Nanobody variants against an OsmC family peroxiredoxin

Target, an OsmC family peroxiredoxin from an Anaerolineales bacterium: MGFIGQNTRGGTVQMGEIDGQPGIAPMEMLLLGLAGCTGVDVAHILRKKRAHLDDLEITVRAWRADQHPKVYVEIEIQYLLWGDLKPKDVEQAIQLSEEKYCSASAMLGKTAKIHSTYKILPPEERTQ

Starting nanobody, numbered sequentially along the chain: QVQLVESGGGLVQAGGSLRLSCAASGRTSSIKYMGWFRQAPGKEREIVGAIYWEDGSTYYADSVRGRVTISRDYAQNTVYLQMNSLKPEDTAVYYCAASSALTVSRRGLPIQWDYWGQGTQVTVSS

The predicted pose of the binder on its target:
Amino acid sequence: MGFIGQNTRGGTVQMGEIDGQPGIAPMEMLLLGLAGCTGVDVAHILRKKRAHLDDLEITVRAWRADQHPKVYVEIEIQYLLWGDLKPKDVEQAIQLSEEKYCSASAMLGKTAKIHSTYKILPPEERTQ
Amino acid sequence: QVQLVESGGGLVQAGGSLRLSCAASGRTSSIKYMGWFRQAPGKEREIVGAIYWEDGSTYYADSVRGRVTISRDYAQNTVYLQMNSLKPEDTAVYYCAASSALTVSRRGLPIQWDYWGQGTQVTVSS
Repeated sequence: MGFIGQNTRGGTVQMGEIDGQPGIAPMEMLLLGLAGCTGVDVAHILRKKRAHLDDLEITVRAWRADQHPKVYVEIEIQYLLWGDLKPKDVEQAIQLSEEKYCSASAMLGKTAKIHSTYKILPPEERTQ
Repeated sequence: QVQLVESGGGLVQAGGSLRLSCAASGRTSSIKYMGWFRQAPGKEREIVGAIYWEDGSTYYADSVRGRVTISRDYAQNTVYLQMNSLKPEDTAVYYCAASSALTVSRRGLPIQWDYWGQGTQVTVSS
């Protein structure tokens, strides 16, 4: 069974499969929400530091408990950042997001161990 | 870490059937997708199909349309590829793969396949 989530601003998301069309599973939505929340924080903080961030990609991997309700018990976040960036600035941005600003991290962190890594990549041509 | 081990490959006559298996072990609770790929001699590796682990929904490449079925045994962490009406052009090394990472980016990205098996040879003779 699938669902369409929508807000009043015209945003939509398909949760699960509908009529042969794949969607995002509800538990995946929690992980994507975490990635989006911290991604916005990191980009915002780097902009305030006047860092030159060309692009940001976040991957999330998670492990669930063996017994129902099989909650997330461990979450790994990897930030891939393209730009001319100082590691210290990236580390501070991630730390501030995880410790102060990211509501999703705070919520999920009560039941899961969340750990983060990052990789700074040289600037490259963006496709948009 | 996730380890994938394929089995069930071999020699089969054209028109025949074969069932491949892939057992996953290790930290398997992170798996979101399992899939089958193949690489024929001198060609690029291509997807055959995939299954979403939680609900069992499947995808199949056009090149195998109607001739393959992917299924899973959730309790044993095993995915199967049933191939029917085999043709000589189905001859390839077949790989099992698993995807566990979700990606958020400013541009869309294809599914990242994090773990790969060693491959099993399927040979279809005329």

All structures and effects on binding were computed from a model's assessment of the interface, and none was measured.

The first variant, Y115E in CDR3, scored level with the starting design, which remained the working design. Binder Tyr115 had only grazed target Arg61, and the glutamate found no steady partner. Binder Ser100 lost its hydrogen bond to Arg61 at no evident cost.

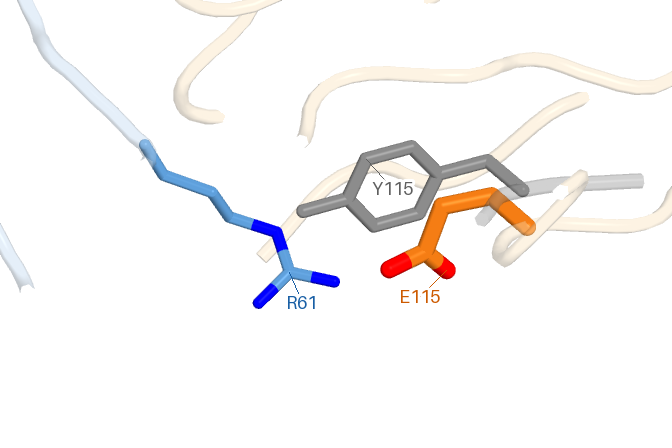
Y115E and target Arg61, with the old side chain gray, the new one orange and the target blue. Throughout, dashed lines are the polar contacts of just the one model drawn; the discussion ignores those that don't recur across predictions.

Together, S105A and L109I in CDR3 scored far below the working design. Binder Ser105 and Leu109 had both rested against target Glu57. The variant could not be placed reliably on the target, so no new contacts explained the drop or singled out either mutation.

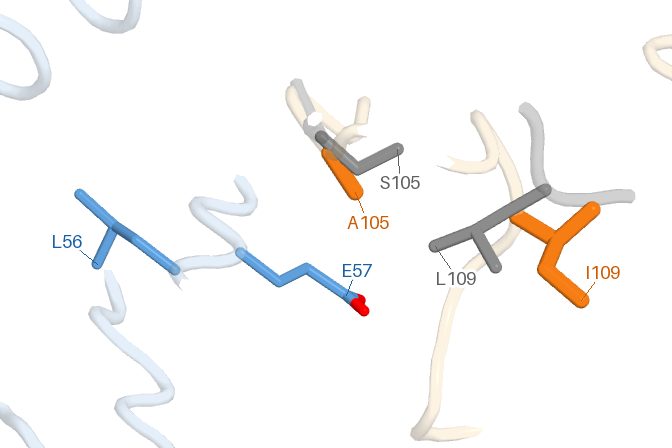
S105A and L109I with target Leu56 and Glu57.

R107P, also in CDR3, was predicted to be very harmful. Binder Arg107 had formed a salt bridge with target Asp55 and lain against Thr127, whereas the variant had no dependable binding mode. Proline removes the charge and restricts the backbone, and either could have been responsible.

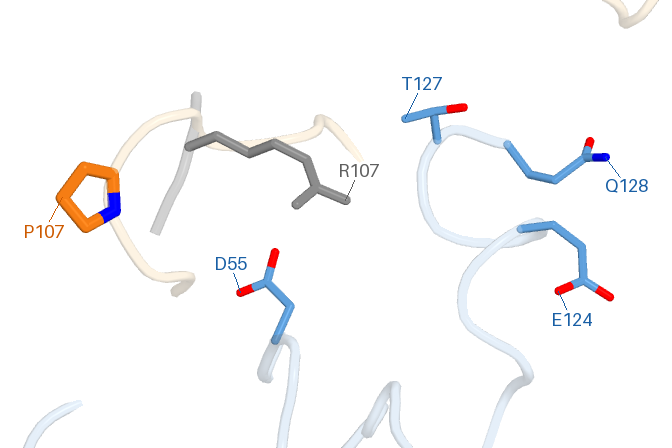
R107P with target Asp55, Glu124, Thr127 and Gln128.

Combining V104I and Y115D left predicted affinity about the same, and neither was kept. Binder Ile104 retained valine's contact with target Ala35 and its backbone hydrogen bond to Ile58, and added packing against Ile58. Binder Asp115 made no lasting contact. Hydrogen bonds from binder Tyr52 to target Glu28 and from binder Ser100 to target Arg61 disappeared.

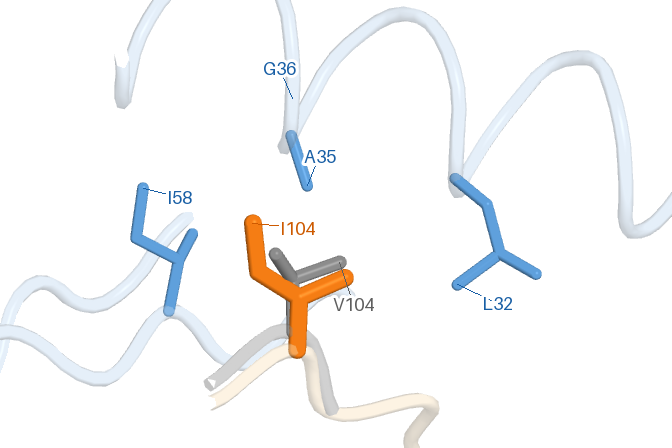
V104I with target Leu32, Ala35, Gly36 and Ile58.

K32F in CDR1 with Q112Y in CDR3 gave a better predicted binder, which became the working design. Binder Lys32 had only brushed target Glu28, Leu31 and Tyr72, while phenylalanine settled against the helix residues Glu28 and Leu31. Binder Tyr112 gave up glutamine's hydrogen bond to target Glu57 and scarcely reached Arg61. Covering the nonpolar Leu31 was a plausible source of the gain, though neither mutation was tested alone.

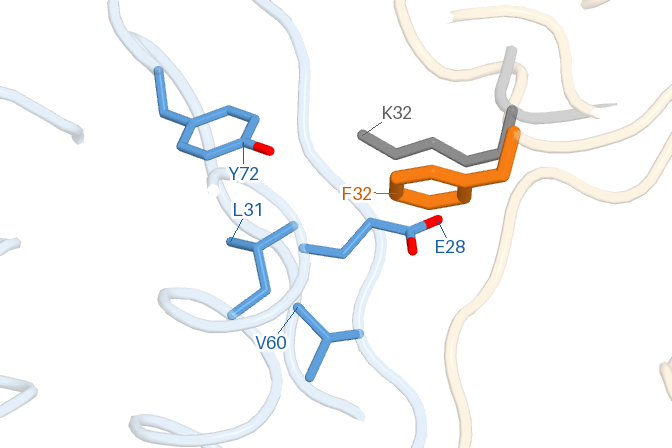
K32F with target Glu28, Leu31, Val60 and Tyr72.

S30G in CDR1 was predicted to be harmless, but brought no gain and was not retained. Binder Ser30 had leaned on target Trp63, and glycine only skimmed Ala62 and Trp63, suggesting that the serine's packing contributed little.

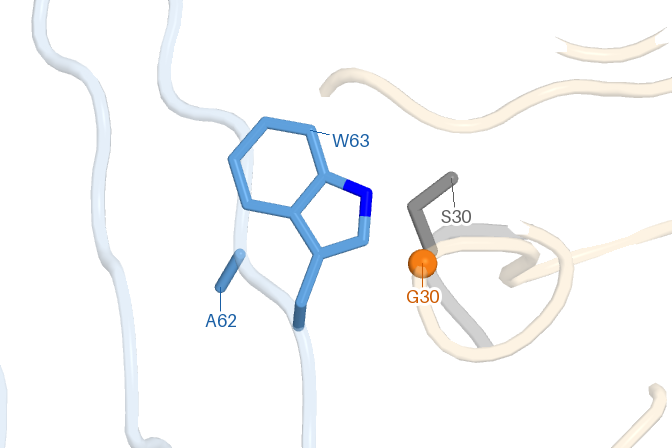
S30G with target Ala62 and Trp63.

With L102K in CDR3, predicted affinity decreased. Binder Leu102 had nestled against target Glu28, Leu31 and Leu32. Lysine kept the Glu28 contact and a backbone hydrogen bond to Val60 but lost both leucines. The nanobody shifted, separating its Thr103 from target Thr59 and its Leu109 from target Glu57. A charged tip probably suited this leucine patch poorly, despite the nearby acid.

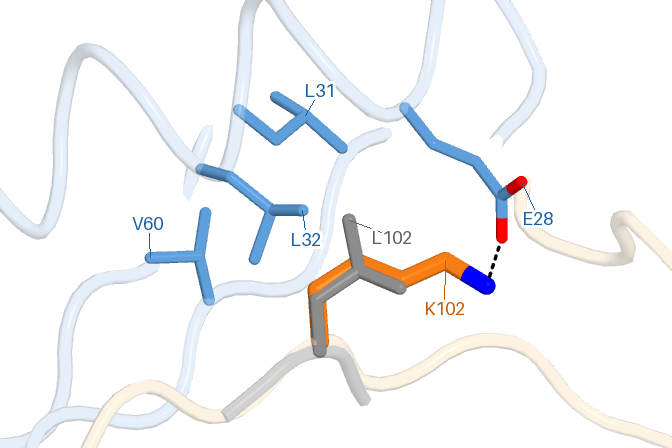
L102K with target Glu28, Leu31, Leu32 and Val60.

The pairing of S30F in CDR1 and D114F in CDR3 was predicted to weaken binding. Binder Phe30 still met target Trp63, but Phe114 replaced a salt bridge to target Arg61 with packing alone. Binder Ser29 also lost its hydrogen bond to the target backbone at Arg64, and binder Phe32 came away from target Glu28. Either the missing charge or the added bulk in CDR1 could have caused the decline.

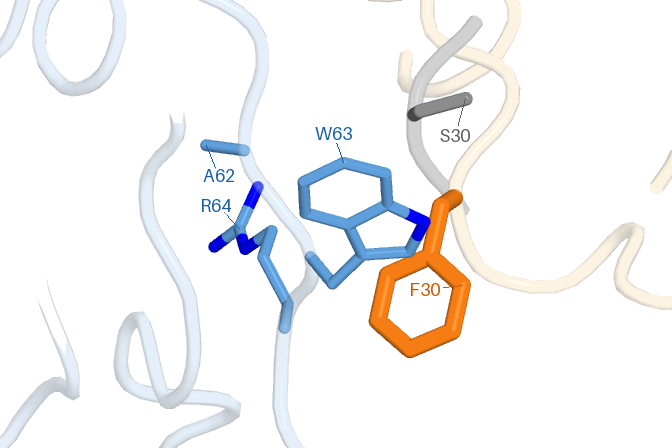
S30F with target Ala62, Trp63 and Arg64.

A variant carrying E54T in CDR2 and D114Y in CDR3 scored below the working design. Binder position 54 hardly reached target Arg64 before or after. Binder Tyr114 lay against target Arg61 without aspartate's salt bridge, again hinting that a ring could not replace the charge pair, although the two mutations were not separated.

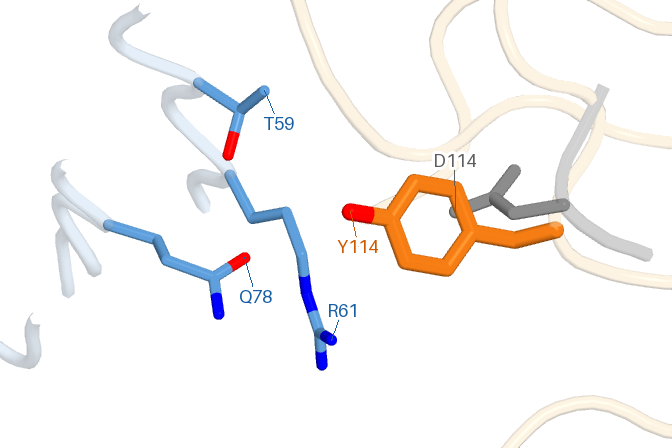
D114Y with target Thr59, Arg61 and Gln78.

T103R in CDR3 was predicted to strengthen binding and was carried forward. Binder Thr103 had sat against Glu57 and Thr59 on a target strand, and arginine exchanged that packing for a salt bridge with Glu57. The gain belonged to this single mutation, most likely because a long, positive side chain could reach the carboxylate.

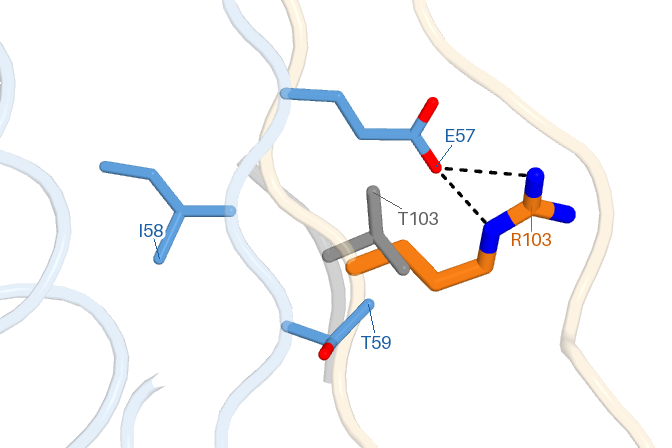
T103R with target Glu57, Ile58 and Thr59.

When A101I and L102Y were made in CDR3, predicted affinity increased, and both joined the working design. Binder Ile101 extended alanine's contact with target Arg61 to Thr59. Binder Tyr102 no longer packed against target Leu32, but kept Glu28, Leu31 and the Val60 backbone bond while adding a hydrogen bond to Glu28. A ring with a hydroxyl may have matched this partly nonpolar, partly acidic surface as lysine had not. Binder Ser30 and Ser100 gained contact with target Arg61, including a hydrogen bond from Ser100, while binder Ser29 and Phe32 lost packing. The credit could not be divided between the mutations.

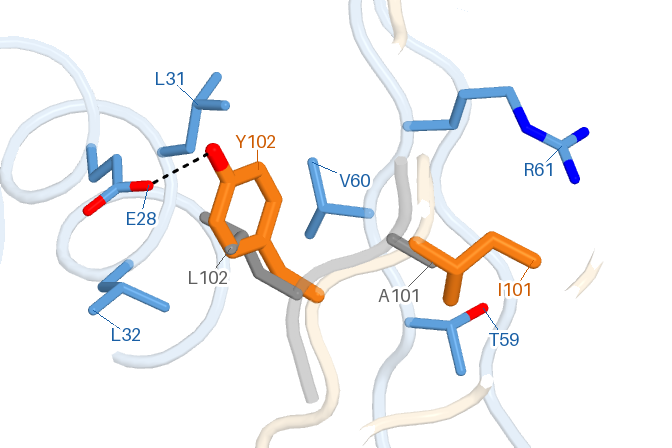
A101I and L102Y with target Glu28, Leu31, Leu32, Thr59, Val60 and Arg61.

Y52K in CDR2 produced a poorer predicted binder. By then binder Tyr52 only grazed target Glu28, and lysine formed a salt bridge with it, but binder Ser29 lost its hydrogen bond to the target's Arg64 backbone. The new charge pair may not have repaid that loss or the cost of stripping water from lysine.

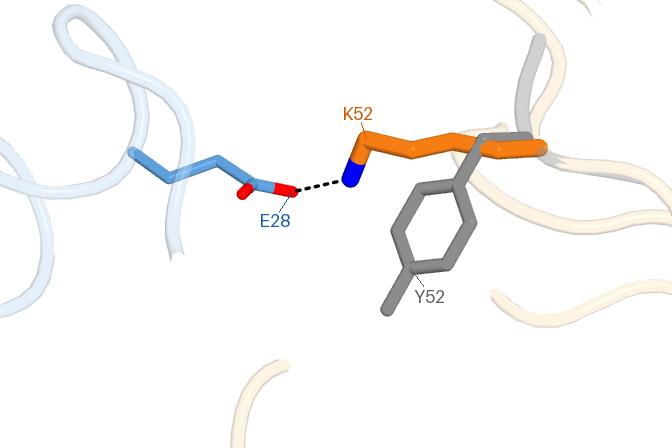
Y52K with target Glu28.

S30L in CDR1 plus E54A in CDR2 scored far below the working design. Binder Ser30 had fitted against target Arg61 and Trp63, while binder Glu54 lay at the fringe of target Ala25 and Arg64. No trustworthy complex emerged for the variant, leaving the cause unresolved.

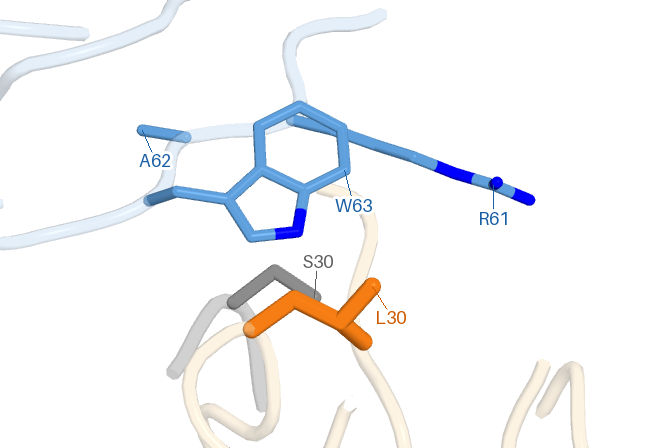
S30L with target Arg61, Ala62 and Trp63.

The CDR3 mutations V104Y and R106Y were predicted to weaken binding greatly. Binder Tyr104 preserved valine's packing with target Ala35 and Ile58 and the backbone bond to Ile58. Binder position 106 stayed in marginal contact near target Asp55 and Leu56, and binder Ser29 regained packing against target Arg64. These contacts did not explain the large drop.

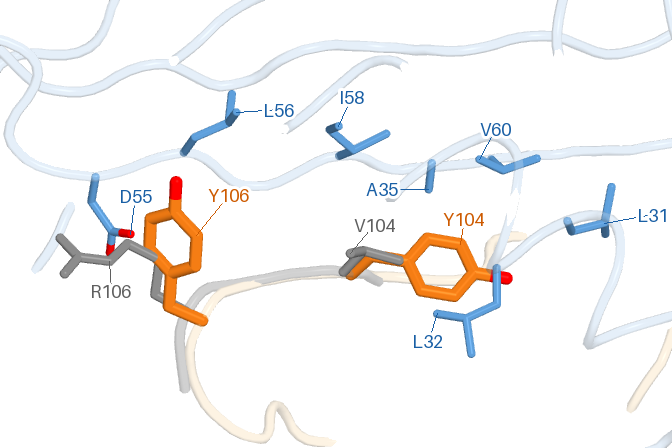
V104Y and R106Y with target residues including Ala35, Asp55, Leu56 and Ile58.

With E54L in CDR2 and D114E in CDR3, predicted affinity decreased sharply. Binder Leu54 remained peripheral to target Arg64, and binder Glu114 kept the salt bridge to target Arg61. However, binder Arg27 and Ser29 lost their hydrogen bonds to target Trp63 and Arg64, respectively, and binder Ser100 lost its packing against Arg61. The longer acid or the new leucine may have disturbed the loops, and preserving the charge pair was not enough.

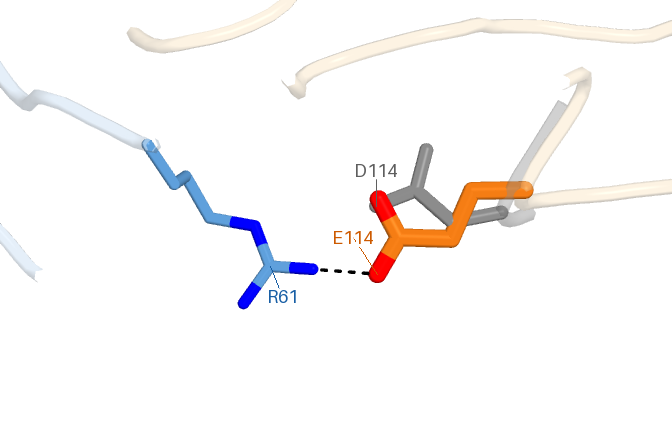
D114E with target Arg61.

The best design combined K32F, A101I, L102Y, T103R and Q112Y. It scored far above the starting nanobody, and its interface was predicted with moderate confidence.

Final sequence: QVQLVESGGGLVQAGGSLRLSCAASGRTSSIFYMGWFRQAPGKEREIVGAIYWEDGSTYYADSVRGRVTISRDYAQNTVYLQMNSLKPEDTAVYYCAASSIYRVSRRGLPIYWDYWGQGTQVTVSS

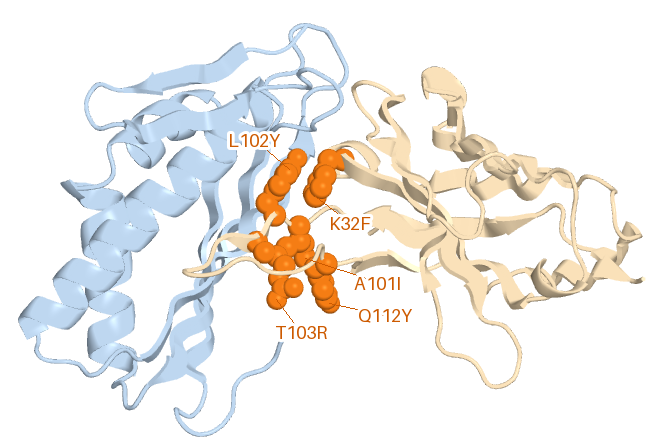
The final complex, with the target pale blue, the binder pale orange and side chains that differ from the start as orange spheres.

Overall, the predictions favored a CDR3 running along the target's Glu57 to Arg61 strand, with backbone hydrogen bonds from binder positions 102 and 104 to target Val60 and Ile58. The preferred side chains were a branched, nonpolar Ile101 over target Thr59 and Arg61 together with Tyr102 at target Glu28 and Leu31, a positive Arg103 opposite target Glu57, and valine or isoleucine at 104 beside target Ala35. Binder Asp114 and Ser100 held target Arg61, while binder Ser105 and Leu109 rested on target Glu57. In CDR1, Arg27 engaged target Trp63 and Glu74, and Ser29 bonded to the target's Arg64 backbone. Binder Phe32 and Tyr112 were favored as a pair, though neither ended among the main contacts.

On the binder, the predictions disfavored lysine at 52 or 102 and proline at 107, even though Arg107 finished near the like-charged target Arg126. With less certainty, because the mutations came in pairs, they also argued against large side chains at 30, tyrosines at 104 and 106, S105A with L109I, and replacing Glu54 or Asp114.